Scientist: The target is a dehydrogenase from Clostridiales Family XVII Incertae Sedis, possibly just one domain of it, and the binder is a 126-residue nanobody.

The target sequence is MIAIARLADEARAEQMGQLFQTLLGLPPEQQREQMQALIGQMAEQATDAEYLALCRTNMTLAAQLPEPVLQGFLDLRRQAVAALPAAWQERDQRLLMEAFRTLPESVQAPIGRVMGL

The starting nanobody is QVQLVESGGGLVQAGGSLRLSCAASGRLSGILYTGWFRQAPGKEREIVGAIIYRIGLTYYADSVRGRVTISRDYAQNTVYLQMNSLKPEDTAVYYCAALIEDKDDGSGDFTPYEYWGQGTQVTVSS

Here is the predicted structure of the unmutated complex.
Amino acid sequence: MIAIARLADEARAEQMGQLFQTLLGLPPEQQREQMQALIGQMAEQATDAEYLALCRTNMTLAAQLPEPVLQGFLDLRRQAVAALPAAWQERDQRLLMEAFRTLPESVQAPIGRVMGL
Amino acid sequence: QVQLVESGGGLVQAGGSLRLSCAASGRLSGILYTGWFRQAPGKEREIVGAIIYRIGLTYYADSVRGRVTISRDYAQNTVYLQMNSLKPEDTAVYYCAALIEDKDDGSGDFTPYEYWGQGTQVTVSS
């Protein structure tokens, strides 16, 4: 995960797109477990810059999903984060919002609609 | 700028099969997803499935998984929904939708726009 954060934007999007494909192909419990492990690794090991880069790319790809698929993905992510230590949840919330504010309207609008922002 | 036209709906007996078509015309560069949705009387519209091009995934809703297949014909700019083992519960208006990057929408922003067809009725009799 962290090495992907250091790629150029296009290469990062390609690698994260493959992760999306793999993740969404798993049974729901395994999707949650894998997402929890990935976010936990980010929260433990990533710099803020690396974390933000991953969040920006992830939101950009997620915004291209059909809304029902996006809704399911964000619900699952919320469940995965809720299983992490409180300090990591707080870091995730802060950096997600920071990344969100840097993204174009075409990404903010679909994500904000589903998240109630 | 983009038009989607569904066809292939109709009346079919339970257990039967039906293939819906979604013909696309206009400026079709930059398609992000093409999907099928349905709305039964008195229910909310729900996704049936979609081809999500950026991540290379064909998604199917659990309610239809194993009974439907989405395929694409690039030469005719058409996406198909093949439905098998149809049940009365599959009775609905079926819609085609596509999310397309449209740089000529006049907004000045690069904003994807979601296009919808008019719908086609599928009725499955018992």
């Amino acid at each position: 995960m962290i090495a992907i954060a250091r790629l150029a934007d296009e290469a990062r999007a390609e690698q994260m797109g493959q992760l999306f494909q793999t993740l969404l192909g798993l049974p729901p419990e395994q999707q949650r477990e894998q997402m929890q492990a990935l976010i936990g690794q980010m929260a433990e090991q990533a710099t803020d810059a690396e974390y933000l880069a991953l969040c920006r790319t992830n939101m950009t790809l997620a915004a291209q999903l059909p809304e029902p698929v996006l809704q399911g993905f964000l619900d699952l992510r919320r469940q995965a984060v809720a299983a992490l230590p409180a300090a990591w949840q707080e870091r995730d919330q802060r950096l997600l919002m920071e990344a969100f504010r840097t993204l174009p309207e075409s990404v903010q609008a679909p994500i904000g609609r589903v998240m109630g922002l | 700028q983009v038009q989607l036209v569904e066809s292939g709906g109709g009346l079919v007996q339970a257990g039967g099969s039906l293939r819906l078509s979604c013909a696309a015309s206009g400026r079709l560069s930059g398609i992000l997803y093409t999907g099928w949705f349905r709305q039964a009387p008195g229910k909310e519209r729900e996704i049936v499935g979609a081809i999500i091009y950026r991540i290379g995934l064909t998604y199917y809703a659990d309610s239809v998984r194993g009974r439907v297949t989405i395929s694409r014909d690039y030469a005719q700019n058409t996406v198909y929904l093949q439905m098998n083992s149809l049940k009365p519960e599959d009775t609905a208006v079926y819609y085609c939708a596509a999310l397309i990057e449209d740089k000529d929408d006049g907004s000045g922003d690069f904003t994807p726009y979601e296009y919808w067809g008019q719908g086609t009725q599928v009725t499955v009799s018992s």

Numbering runs sequentially along each chain rather than by an antibody scheme. What is the site like?

Colleague: It is mostly helical, with a short loop at target L65 and P66. The nanobody's CDR2 lies against target G17, F20, Q21 and L24 and reaches that loop, as does CDR1. Framework residues meet target P68, while CDR3 touches Q64 and S106. All the structures and binding effects we discuss are computed, not measured in a laboratory.

Scientist: Tell me whether R54V with G56K, both in CDR2, raises binding.

Colleague: It is predicted to. Binder R54 lies against target L61 and Q64, and valine keeps the Q64 contact. Position 56 makes a backbone hydrogen bond to target Q21 as either glycine or lysine. A compact nonpolar side chain may suit position 54, but the contacts show no clear gain, and neither mutation can take sole credit. This mutant becomes the parent sequence.

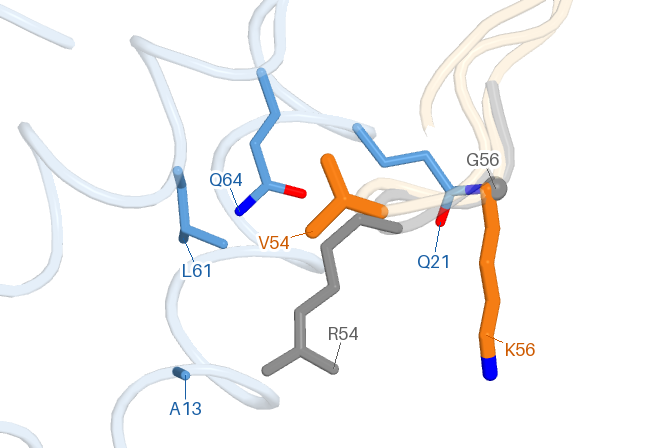
R54V and G56K near target A13, Q21, L61 and Q64, with old side chains in gray, new ones in orange and target residues in blue. In every panel, a dashed line is a polar contact in that particular model; a bond that most other predictions lack is treated as absent in the text.

Scientist: Suppose I claim that the CDR1 mutant Y33W and the parent sequence bind about equally. True or false?

Colleague: False; the mutant is predicted to bind better. Both rings rest on target L65 and P66, and tryptophan's broader face probably covers that nonpolar loop more fully. The gain comes even though binder L32 loses its contact with target Q64. We carry W33 forward.

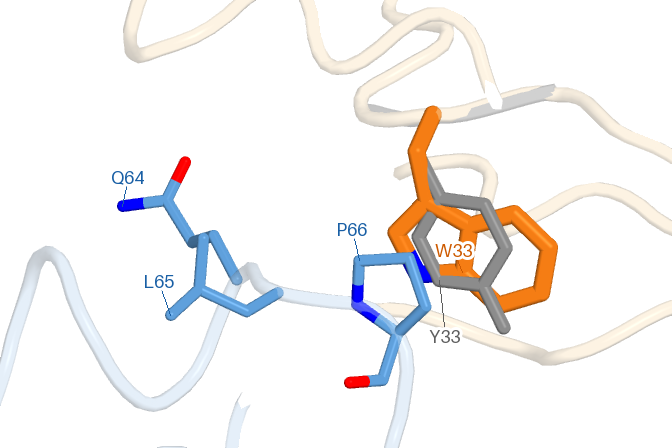
Y33W beside target Q64, L65 and P66.

Scientist: Would F110Q in CDR3 strengthen the grip on the target?

Colleague: No, predicted binding stays roughly where it was. Binder F110 rests against target Q64, whereas glutamine only grazes target S106. Binder L32 regains Q64, which may compensate, so the aromatic ring seems dispensable. The parent sequence stays.

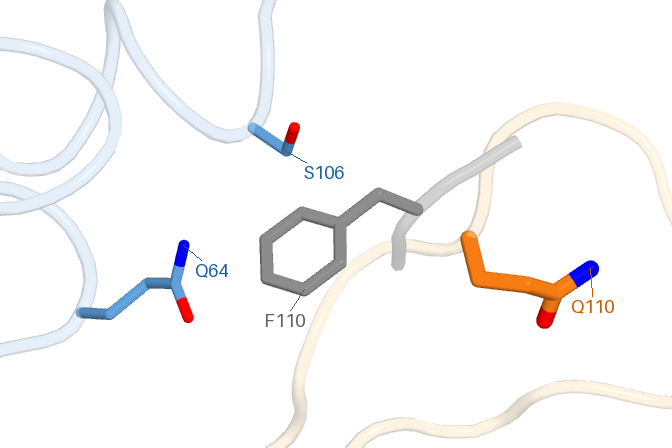
F110Q with target Q64 and S106.

Scientist: Does combining L32D in CDR1 with I55V and Y59H in CDR2 cost us anything?

Colleague: Yes, a great deal of predicted binding. Binder I55 spans target G17, F20 and L65, but the shorter valine reaches only F20. Aspartate at 32 presses against target Q64, which leucine only brushed, and histidine at 59 keeps tyrosine's contact with target V69. Thinner nonpolar packing or the cost of shielding a charge from water could be responsible, but we can't separate the mutations. We keep none of them.

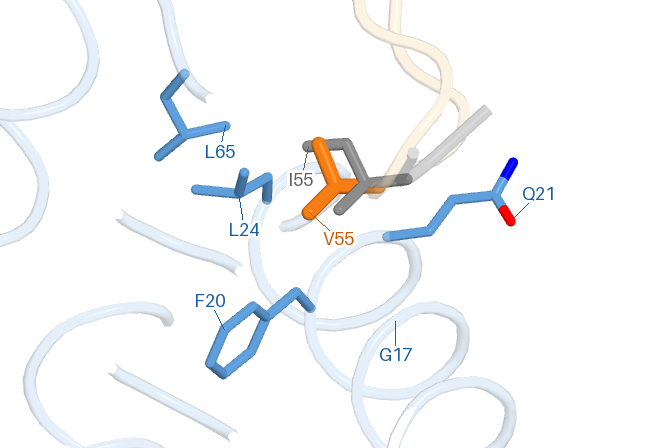
I55V among target G17, F20, Q21, L24 and L65.

Scientist: Does L57W in CDR2 raise binding?

Colleague: It doesn't; predicted binding is flat. Leucine touches target L24, tryptophan touches both L24 and Q21, and binder L32 settles against target Q64. The position apparently has room for a large ring but gains nothing from it, so leucine stays.

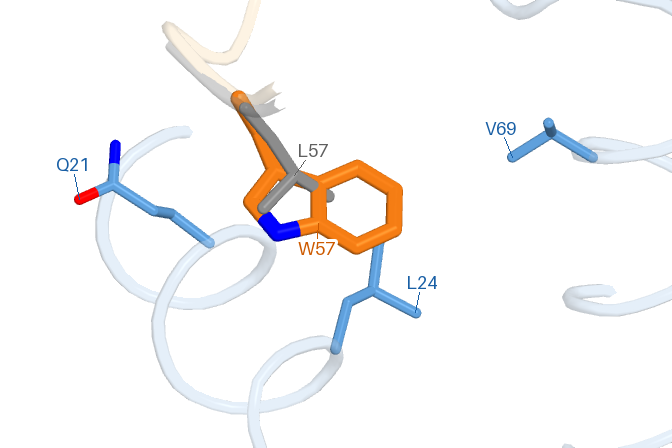
L57W near target Q21, L24 and V69.

Scientist: True or false: a mutant with L32G, I55F and L99F, one in each CDR, binds about as well as the parent sequence.

Colleague: False; it is predicted to bind worse. Phenylalanine at 55 keeps isoleucine's contacts and adds target L61. However, glycine at 32 has no lasting contact, and phenylalanine at 99 only skims target Q64, where leucine sat snugly. Binder W33 also loses target L65, and framework F37 loses target P68. The changes may together shift how the nanobody sits on the loop. The parent sequence stands.

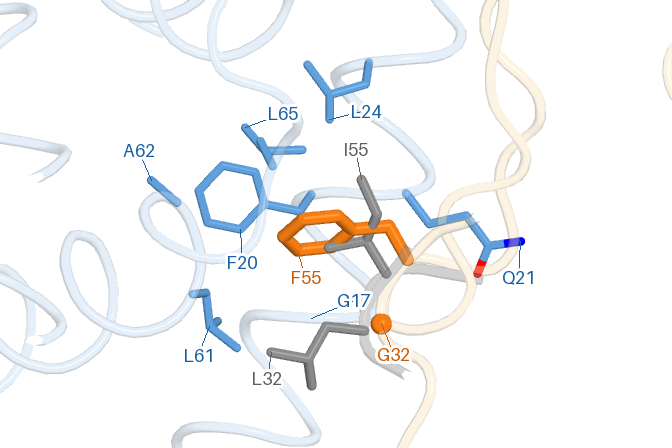
I55F and L32G, with target residues including G17, F20, L61 and L65.

Scientist: Would L99Q alone, in CDR3, tighten the grip?

Colleague: No, the modelled grip is about the same. Leucine's contact with target Q64 gives way to a faint one with target L65. Binder W33 and I55 both lose L65, while the I55 backbone gains a hydrogen bond to target Q21. Those shifts may cancel, and position 99 apparently tolerates a polar side chain. We don't adopt it.

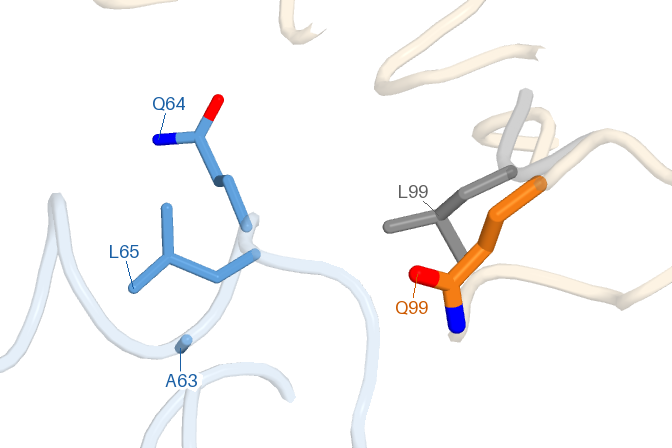
L99Q beside target A63, Q64 and L65.

Scientist: Is there a cost to Y53K in CDR2?

Colleague: No, it gains predicted binding. Neither tyrosine nor lysine touches the target consistently, so the contacts don't explain why. An effect on loop shape or overall charge is possible, but that is a guess. K53 joins the parent sequence.

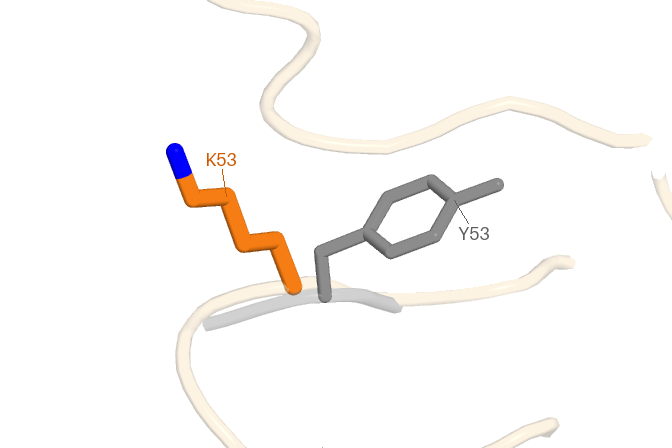
Y53K, with no target residue close enough to be drawn.

Scientist: Tell me whether S107T with P112H, both in CDR3, raises binding.

Colleague: It doesn't; computed binding is level. Binder position 107 stays clear of the target as serine or threonine, and histidine at 112 leans on target S106 as proline does. Binder I55 trades its contact with target L65 for a backbone hydrogen bond to Q21. Histidine makes no hydrogen bond to the target here, and the parent sequence is unchanged.

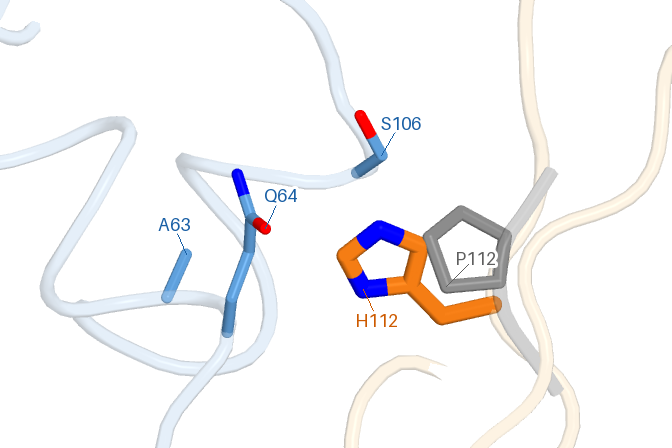
P112H near target A63, Q64 and S106.

Scientist: My claim is that L99E, D109R and P112H together, all in CDR3, bind about like the parent sequence. True or false?

Colleague: False; this mutant is predicted to bind better. Where proline touched only target S106, H112 also reaches A63 and hydrogen-bonds to the S106 backbone. Binder position 109, out of contact as aspartate, grazes target E105 as arginine, a more compatible charge. Glutamate at 99 gives up target Q64 and just brushes L65. Binder I55 loses target L65 but gains G17 and the backbone bond to Q21.

P112H brought no gain alongside S107T, so its new partners may matter, either directly or by positioning the histidine. All three mutations go into the parent sequence.

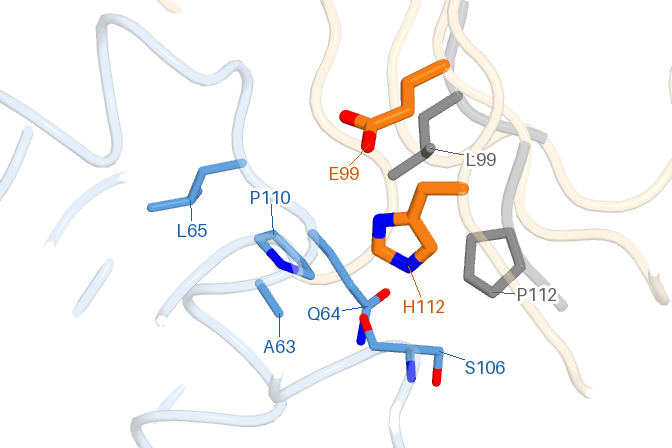
P112H and L99E with target A63, Q64, L65, S106 and P110.

Scientist: Would I52L in CDR2 strengthen the grip?

Colleague: No, the predicted grip is far weaker. Binder I52 fits against target L65 and P66, and with leucine the nanobody can't be placed reliably at all. The two side chains match in size and are both nonpolar, so shape is the likely issue. Isoleucine branches nearer the backbone, which may fit the target loop or brace CDR2. We keep I52.

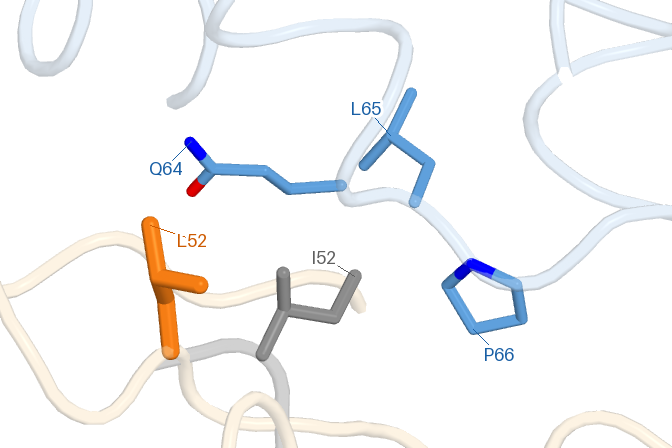
I52L beside target Q64, L65 and P66.

Scientist: Do L32N in CDR1 and I52N in CDR2 together cost us binding?

Colleague: Yes, the predicted loss is large. In the parent sequence, L32 meets target Q64 and I52 meets L65 and P66. The mutant has no dependable bound arrangement from which to read new contacts. Asparagine lacks both isoleucine's shape and its nonpolar surface, so I suspect position 52, though L32N may contribute. Both are dropped.

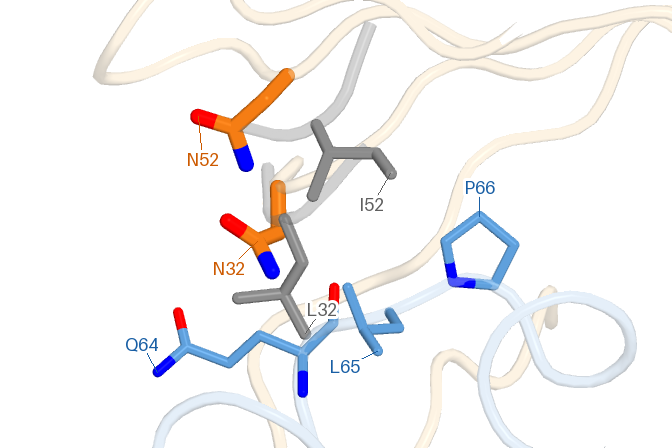
I52N and L32N laid onto the parent sequence's pose, near target Q64, L65 and P66.

Scientist: Does E101N in CDR3 raise binding?

Colleague: It doesn't; it lowers predicted binding. Binder E101 hydrogen-bonds to target S106, while the shorter, neutral asparagine makes no lasting contact. The bond from binder H112 to the S106 backbone disappears too. Glutamate probably both holds the serine and helps keep this part of CDR3 in place, so it stays.

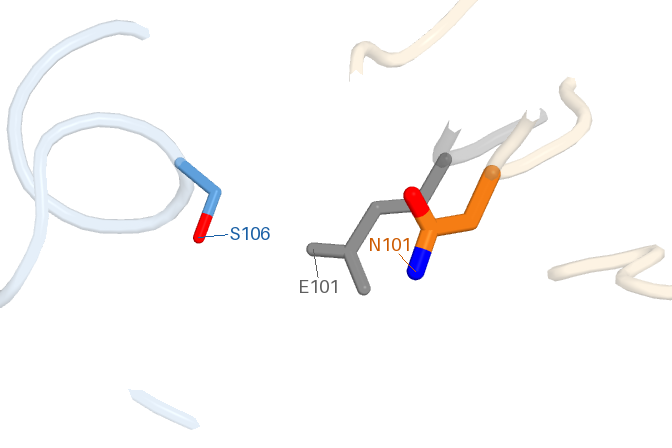
E101N with target S106.

Scientist: True or false: W33M in CDR1 with I55F in CDR2 binds about as well as the parent sequence.

Colleague: False; predicted binding is far worse. Binder W33 covers target L65 and P66, while I55 lies against G17 and F20 and bonds through its backbone to Q21. With both replaced, the position of the nanobody is too uncertain to describe. Flexible methionine may be a poor substitute for a flat ring, but I55F also appeared in an earlier weaker mutant, so either could be at fault. We keep the parent sequence.

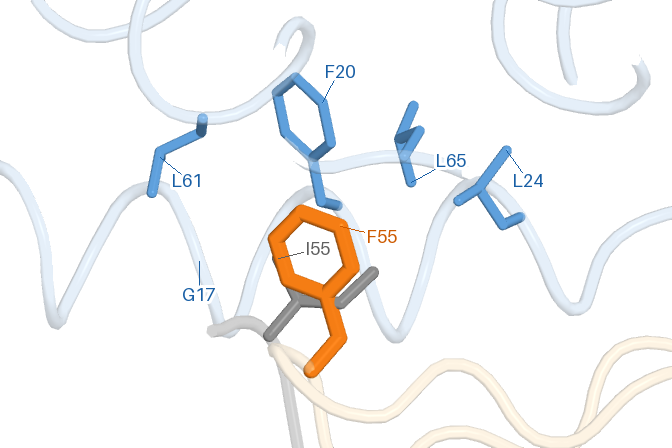
I55F among target G17, F20, L24, L61 and L65.

Scientist: Would L32Y in CDR1, with R109K and T111L in CDR3, strengthen the grip?

Colleague: No, it weakens the modelled grip. Tyrosine keeps leucine's contact with target Q64. Binder positions 109 and 111 lose their light contacts with target E105 and S106 respectively, and H112 loses its bond to the S106 backbone. That suggests a disturbed CDR3, without singling out a mutation. None is carried forward.

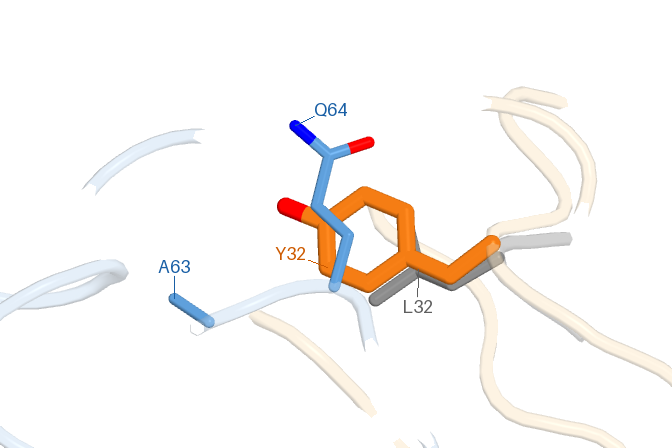
L32Y beside target A63 and Q64.

Scientist: Which design comes out best overall?

Colleague: The one carrying Y33W, Y53K, R54V, G56K, L99E, D109R and P112H. It is predicted to bind far better than the start, with a confidently modelled interface in which binder K56 also forms a salt bridge to target E14.

Its sequence is QVQLVESGGGLVQAGGSLRLSCAASGRLSGILWTGWFRQAPGKEREIVGAIIKVIKLTYYADSVRGRVTISRDYAQNTVYLQMNSLKPEDTAVYYCAAEIEDKDDGSGRFTHYEYWGQGTQVTVSS

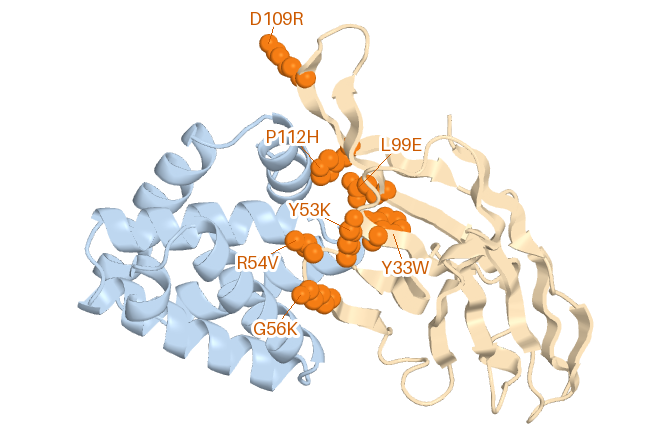
The whole final complex, with the target in pale blue, the binder in pale orange and side chains that differ from the start as orange spheres.

Scientist: So what does this target want from a binder?

Colleague: The predictions favor close nonpolar packing on target L65 and P66, with a broad aromatic ring at binder 33 and isoleucine specifically at 52. Binder F37, I47 and Y59 extend that packing over target P68 and V69, though none is varied alone. In CDR2, the best design sets I55 against target G17 and F20, with backbone bonds from 55 and 56 to Q21. Lysine is favored at 53 for unclear reasons.

Around target S106, the predictions favor hydrogen-bonding side chains: binder E101, and H112 in the company of E99 and R109. Binder positions 57, 99 and 110 look more forgiving.

Avoid reshaping I52 or breaking the bonds to target S106. Be wary of replacing binder L32 or I55, since every such mutant has weaker predicted binding, although always alongside other mutations. Binder E114 also sits near the like-charged target E67, a possible repulsion that these mutants leave unexplored.